The target is peptide methionine sulfoxide reductase MsrA from a Chloroflexota bacterium, an enzyme that repairs oxidized methionine. The site combines helical surface with several loops, including a stretch near the C-terminus that offers both nonpolar side chains and exposed backbone.

Target sequence: MNSAINKLATFAAGCFWGAEESYRTLKGVFSTRVGYMGGRINNPTDHDLHHGGFAEVVEVTYDPAQISYEQLLDVFWHSHNPTISNPGGLERSAIFFHDAEQKAAIEKSKGIVQANFQKAIATEIEPATQFHLADEHHQQYLYKHGLATCEVK

Starting minibinder, 67 residues: PPPTTKQEYEEELYRQLIELSKAKRAGASPEEIERLKRDFLALLREFEERIGPDSSFQMRYLYARLN

In silico complex, binder last:
Amino acid sequence: MNSAINKLATFAAGCFWGAEESYRTLKGVFSTRVGYMGGRINNPTDHDLHHGGFAEVVEVTYDPAQISYEQLLDVFWHSHNPTISNPGGLERSAIFFHDAEQKAAIEKSKGIVQANFQKAIATEIEPATQFHLADEHHQQYLYKHGLATCEVK
Amino acid sequence: PPPTTKQEYEEELYRQLIELSKAKRAGASPEEIERLKRDFLALLREFEERIGPDSSFQMRYLYARLN
């Protein structure tokens, strides 16, 4: 029996407005939220979120029976340039894994897709930490402002 | 005013994607659609030239998804 078993995936792939839209419409993705992760400040203020080493992230809630973590990784590798090194930068490339299975999948997929890039992949691979939800006006920003992309099946 | 920072370019590029999407849904003429596409691609090229050729992947991905 397939119960609804939602999993989390967390990606930093540049500006989270565009990154969210890359995942929001995929079949098997139940919801997306944008926020910040990876900084070193507990209970950050708005200033801290923008200046404290946090990355803009999309938190993706998905049904693994409909879309695999590996399929989400394929979107990650191809929807931004993962060869740009931007340590501490808000719009840096990073993947925040939620368990060891995700970490292993990231490392395997990185090894495979490296052949598509002339420069070394610079994506940071880190354990997920506290997700700090961005203000509501950031959520589904492109969709709310009128962008309608095709649903991916 | 014309964009100078990466963030200013991204915001203007997003605004133009939204404008193109709205025009398509409103049934705008093929001439208007092509003008909006030209404007977006011209700005995208300027973004690549001034910020870096490696910075446009997300915008190109979203543009392809729209069209």

From the binder's first helix, Tyr14 lies against target Cys15, Trp17, Gly18 and Leu142, while Ile18, Ser21 and Arg25 follow the target from His145 to Ala148. The binder's third helix contributes Phe57, Gln58, Tyr61, Leu62 and Arg65. All structures and binding changes here are computational predictions, not experimental observations. Each round modifies the working design, the best so far, and is compared with it.

## Round 1: Y14W and L66V

The substitutions Y14W and L66V are predicted to improve binding, and both enter the working design. Binder Trp14 still covers target Trp17, Gly18 and Leu142, but gives up tyrosine's contact with Cys15 and its hydrogen bond to the Gly18 backbone. In the binder's tail, Val66 meets target Leu147 as leucine did, and binder Tyr61 gains target His78. The broader ring may suit its largely nonpolar patch, although neither substitution is tested alone.

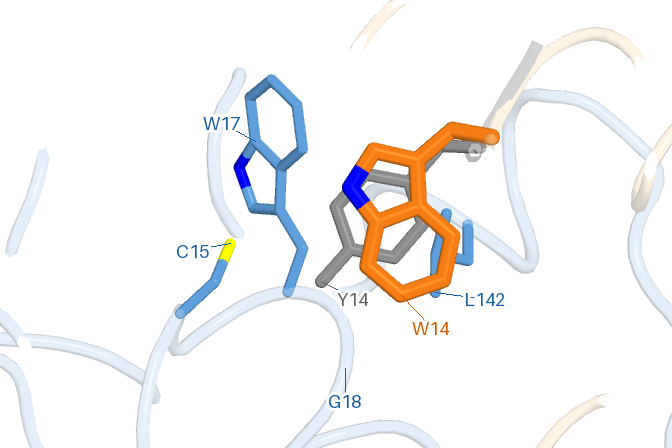
Y14W, with the old side chain in gray, the new one in orange, and target Cys15, Trp17, Gly18 and Leu142 in blue. These views use one predicted model apiece and draw its polar contacts as dashes; the text follows the consensus of the predictions, so the two can differ.

## Round 2: E10K and I18Q

With E10K and I18Q, the design ranks far worse and is set aside. Binder Lys10 removes a like-charge pairing with target Glu91 but finds no stable partner, and binder Lys6 loses its salt bridge to that glutamate. Binder Gln18 keeps target Gly146 and Leu147 but loses His145. Either disturbance could contribute.

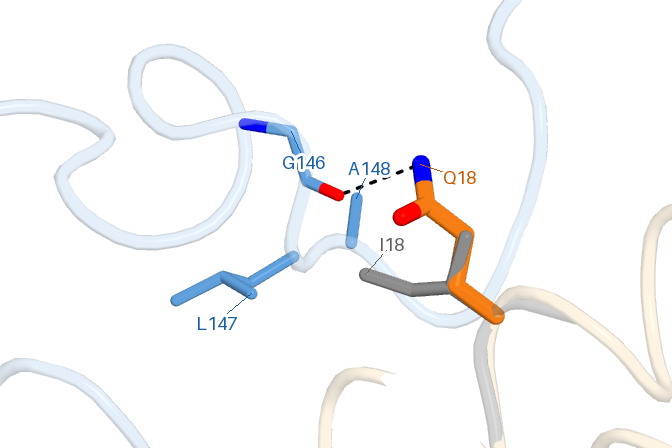
I18Q near target Gly146, Leu147 and Ala148, with the old binder overlaid on the new pose.

## Round 3: F57W and N67Q

Together, F57W and N67Q are expected to enhance affinity, and both are kept. Binder Trp57 retains phenylalanine's contacts with target His80 and Asn81 and also reaches Phe117. Where the binder's terminal Asn67 had no persistent contact, Gln67 rests against target Thr149 and Cys150 and forms a main-chain hydrogen bond with Ala148. Either addition could explain the gain.

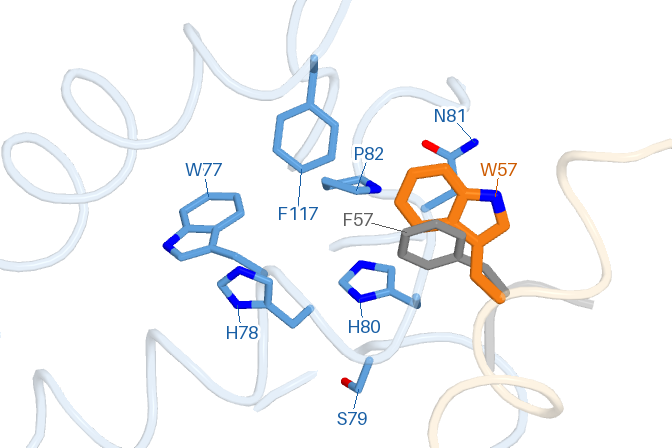
F57W beside target Trp77 through Pro82 and Phe117.

## Round 4: I18T and S21P

The variant carrying I18T and S21P is predicted to bind much more weakly and is dropped. Binder Thr18 gains a hydrogen bond to the target His145 backbone but loses Gly146. Binder Pro21 lacks the hydroxyl that bonded to the target Ala148 backbone, and binder Arg25 and Gln67 also lose interactions with Ala148. Proline may additionally distort the first helix.

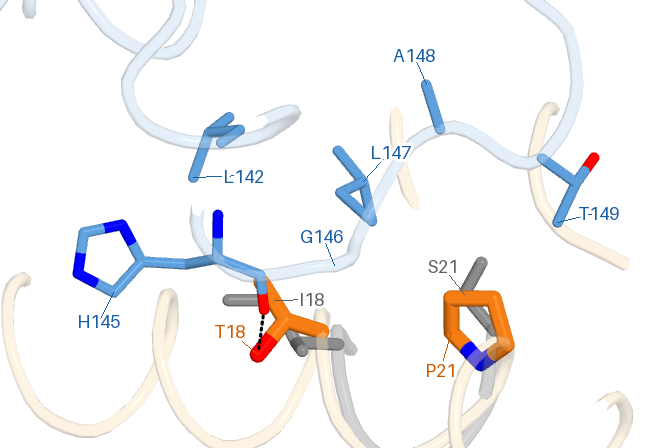
I18T and S21P with target Leu142 and His145 through Thr149.

## Round 5: I18M

On its own, I18M ranks worse, so isoleucine stays. Binder Met18 preserves the contacts with target His145, Gly146 and Leu147 and adds Leu142, so the contacts do not explain the decline. One possibility is the cost of ordering a more flexible side chain.

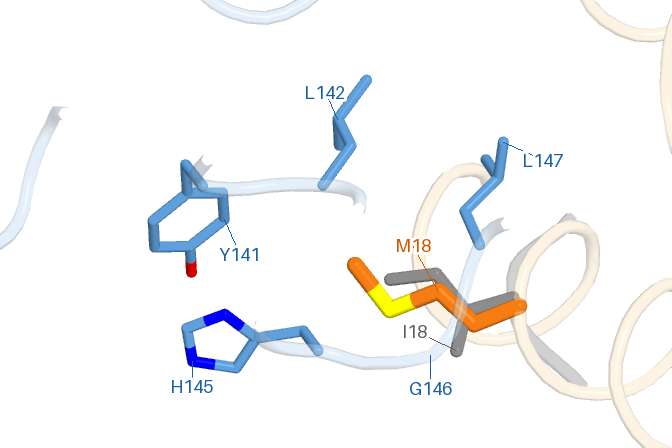
I18M among target Tyr141, Leu142 and His145 through Leu147.

## Round 6: S21N and Q67E

Combining S21N with Q67E is expected to reduce affinity sharply, and neither is kept. Binder Asn21 reproduces serine's interactions with target Leu147 and Ala148. Binder Glu67, however, loses the Ala148 hydrogen bond and the Thr149 contact, and only grazes target Cys150. This points to the loosened tail, without excluding an effect at position 21.

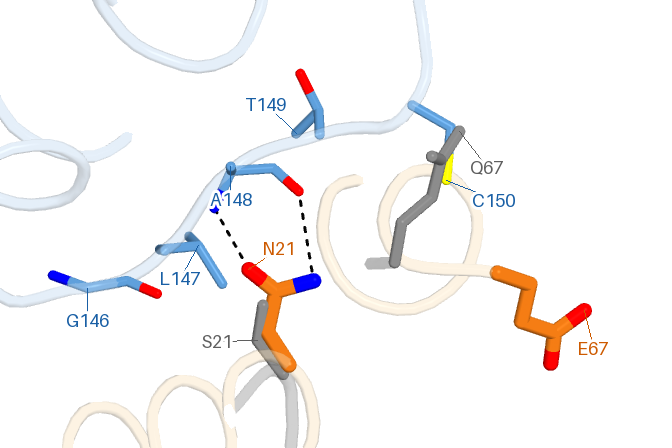
S21N and Q67E along target Gly146 through Cys150.

## Round 7: E10Q

The substitution E10Q is predicted to be harmless, with no clear benefit, and is not adopted. Binder Gln10 removes the negative charge near target Glu91 and only brushes that residue. The apparent repulsion therefore seems to cost little.

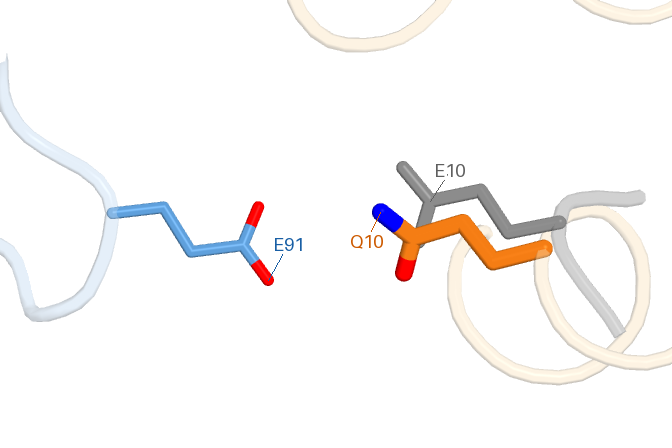
E10Q opposite target Glu91.

## Round 8: L17M and K22A

With L17M and K22A, the variant ranks about the same, leaving the working design unchanged. Binder Met17 contacts target Leu147 as leucine did, and Ala22 gives up only lysine's glancing contact with target His145 and Gly146. Both first-helix positions appear to allow some variation.

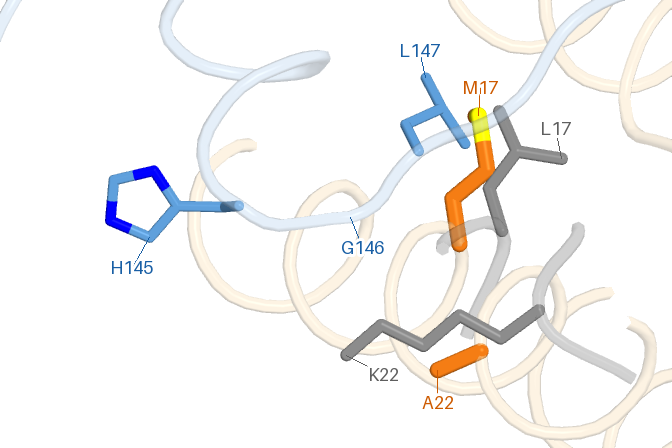
L17M and K22A near target His145, Gly146 and Leu147.

## Round 9: K6L and R65D

The design with K6L and R65D is predicted to bind about equally well and is not carried forward. Binder Leu6 forfeits the salt bridge to target Glu91. Binder Asp65 loses arginine's contacts with target Ser22, Thr25, Thr149 and Val152, but keeps the main-chain hydrogen bond with Cys150 and forms a salt bridge with Lys153. The new charge pair may offset the losses.

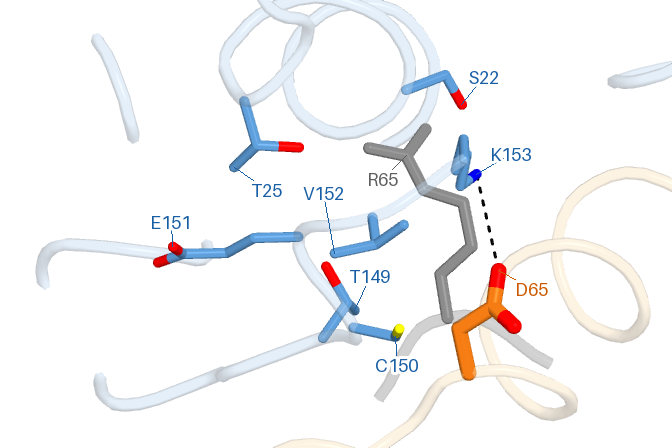
R65D with target Ser22, Thr25 and Thr149 through Lys153.

## Round 10: Y61E

Y61E is predicted to be very harmful and is rejected. Binder Tyr61 lies against target Ser22, His78 and Ser79, whereas the glutamate variant cannot be placed reliably on the target. Replacing a broad ring with a carboxylate plausibly removes packing and puts charge where it is poorly accommodated.

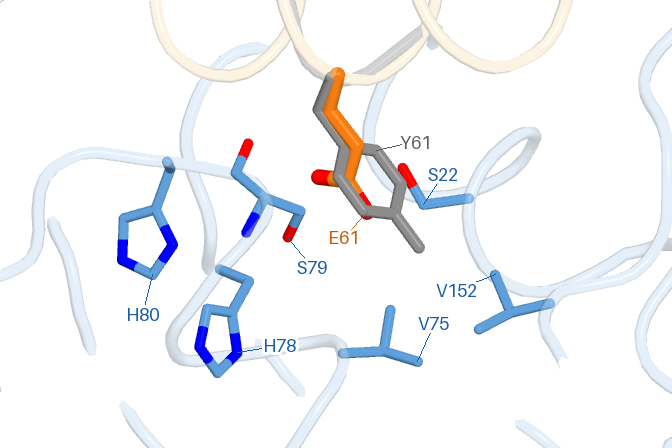
Y61E overlaid on the earlier design's pose, near target Ser22, Val75, His78 and Ser79.

## Round 11: R65V

The R65V variant ranks far worse, and arginine remains. Binder Arg65 spans target Ser22 and Thr25 on one side and the loop around Cys150 on the other; with valine, the model finds no dependable binding arrangement. Since aspartate is tolerated alongside K6L, lost positive charge is an unlikely sole cause. Valine's lack of a polar group or its lower helix propensity may matter more.

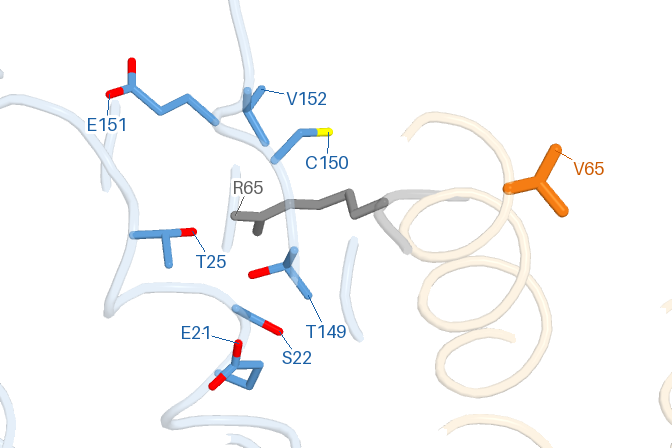
R65V overlaid on the earlier design's pose, near target Ser22, Thr25 and Thr149 through Val152.

## Round 12: L17I and Q67M

With L17I and Q67M, the design is predicted to bind far worse, and both are discarded. Binder Ile17 still meets target Leu147, but Met67 loses glutamine's hold on target Ala148, Thr149 and Cys150. Binder Arg65 also loses some of its interactions with target Ser22 and Cys150. As in round 6, tail detachment is a plausible cause that is not isolated.

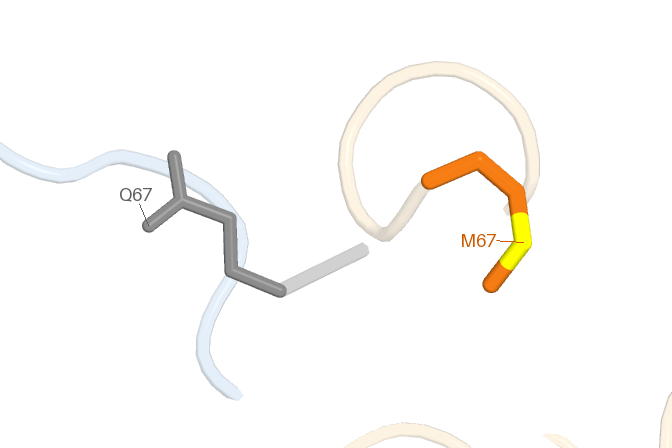
Q67M, with the old binder overlaid on the new pose and no target residue near enough to draw.

## Round 13: I18A

I18A is expected to reduce affinity greatly and is not retained. Binder Ala18 keeps target Leu147 but loses His145 and Gly146. The binder shifts, with its Leu17 and Ser21 trading target Leu147 for Thr149 and its Trp14 leaving target Gly18. Isoleucine's bulk seems to help hold the first helix in register.

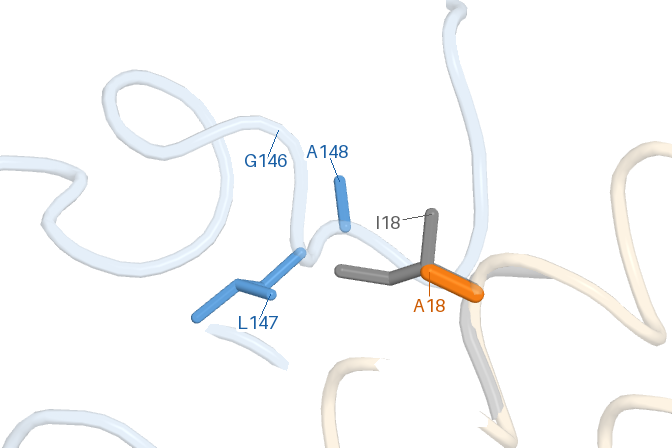
I18A near target Gly146, Leu147 and Ala148, with the old binder overlaid on the new pose.

## Round 14: L62I

The L62I variant is predicted to bind more tightly and becomes the working design. Binder Ile62 stays against target Glu21 but leaves Gly18, while binder Trp14 gains target Cys15. Binder Leu17, Asp54 and Arg65 lose interactions, so the contacts offer no simple explanation. The different branching may let the neighboring helices settle more favorably.

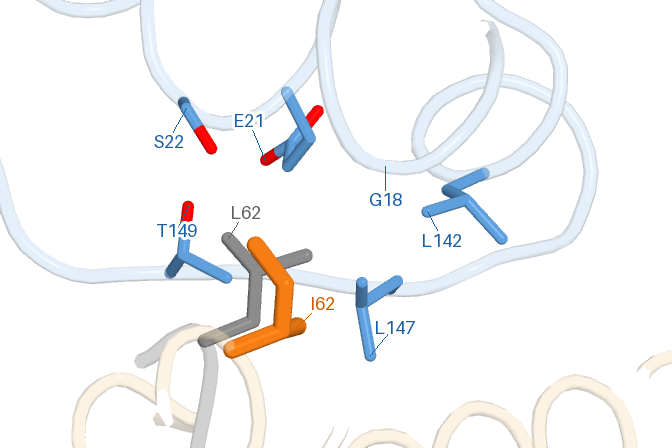
L62I with target Gly18, Glu21, Ser22, Leu142, Leu147 and Thr149.

## Round 15: W14V

W14V ranks far worse, so tryptophan is retained. Binder Val14 reaches only target Leu142, losing Cys15, Trp17 and Gly18. This patch appears to need the reach and flat surface that tyrosine and tryptophan both supply.

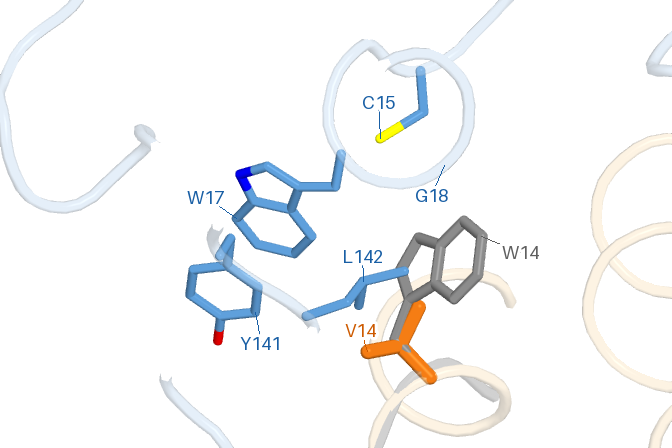
W14V beside target Cys15, Trp17, Gly18, Tyr141 and Leu142.

## Round 16: W57L

W57L is predicted to be harmless but offers no gain, and the working design stands. Binder Leu57 keeps target His80 and Asn81 while losing Phe117, a contact that thus seems dispensable. This hints that N67Q mattered in round 3, although phenylalanine itself is not retested.

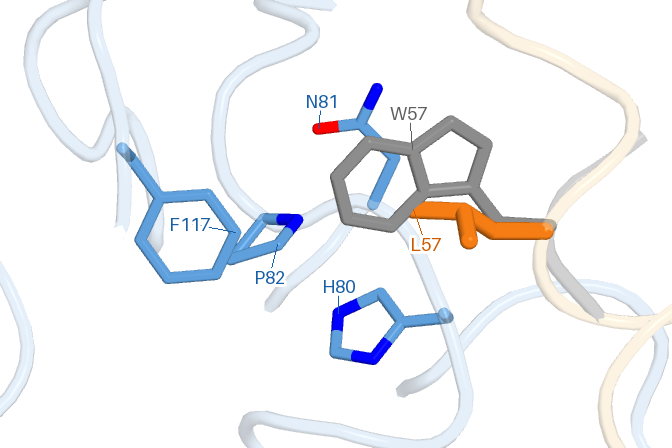
W57L beside target His80, Asn81, Pro82 and Phe117.

## Round 17: I18L and D54N

The variant with I18L and D54N is predicted to bind much more weakly and is set aside. Binder Leu18 keeps target His145 but exchanges Gly146 for Leu147. In the binder loop before the third helix, Asn54 touches target Asn81 and Ile84 but loses aspartate's salt bridge to Lys119. Altered shape, lost charge or both may be responsible.

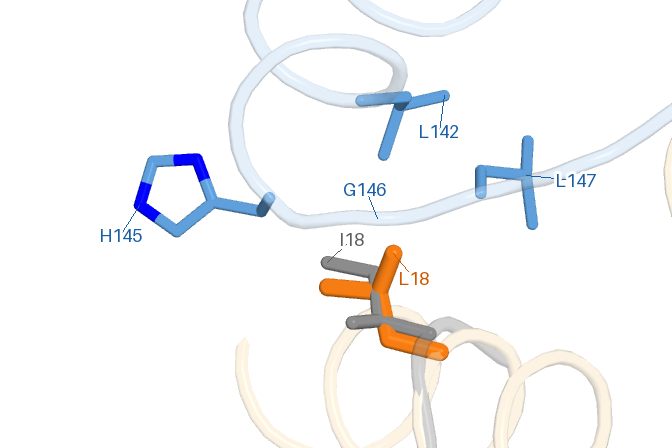
I18L with target Leu142, His145, Gly146 and Leu147.

## Round 18: I18D and Y61F

Pairing I18D with Y61F is predicted to be very harmful, and neither is adopted. The modelled complex is too uncertain to assign new contacts. A charge where binder Ile18 met target His145 and Gly146 is a likely liability, given that position's sensitivity. Removing the hydroxyl of binder Tyr61 cannot be judged separately.

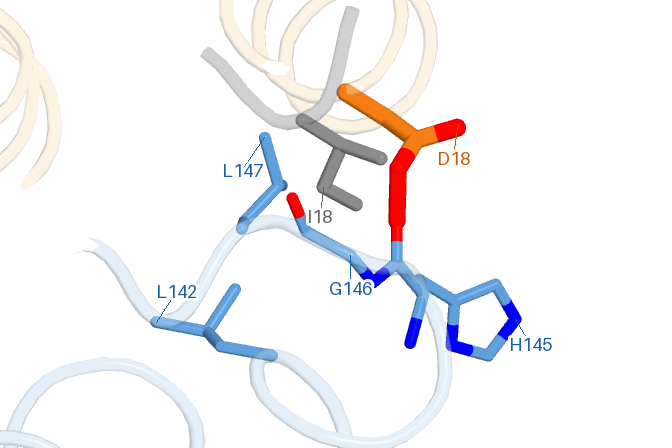
I18D with target Leu142, His145, Gly146 and Leu147.

## The resulting design

The best design overall comes from round 14 and carries Y14W, F57W, L62I, L66V and N67Q. It ranks far better than the starting design, and its interface is predicted with confidence.

Final sequence: PPPTTKQEYEEELWRQLIELSKAKRAGASPEEIERLKRDFLALLREFEERIGPDSSWQMRYIYARVQ

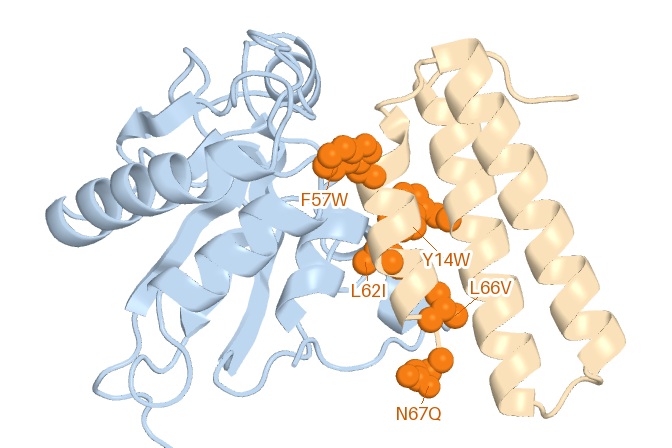
The final complex, with the target in pale blue, the binder in pale orange and side chains that differ from the start as orange spheres.

On the binder's first helix, the predictions favor a large aromatic residue at position 14, over target Cys15, Trp17, Gly18 and Leu142, and isoleucine at 18, against target His145 and Gly146. Every variant replacing Ile18 ranks worse, although only methionine and alanine are tested alone. Binder Ser21, Arg25 and Gln58 supply hydrogen bonds to the target backbone, but the latter two are never varied.

Toward the binder's C-terminus, the predictions favor tyrosine at 61, isoleucine over leucine at 62, and a side chain capable of polar interactions at 65. Position 57 accepts either tryptophan or leucine. Evidence from paired substitutions also supports binder Gln67 against target Ala148 through Cys150, and binder Asp54 opposite target Lys119.

The changes to avoid, by these predictions, are small side chains at binder positions 14 and 18, glutamate at 61, valine at 65 and probably proline at 21. Neutralizing binder charges near target Glu91 appears to matter much less than preserving close packing and backbone hydrogen bonds.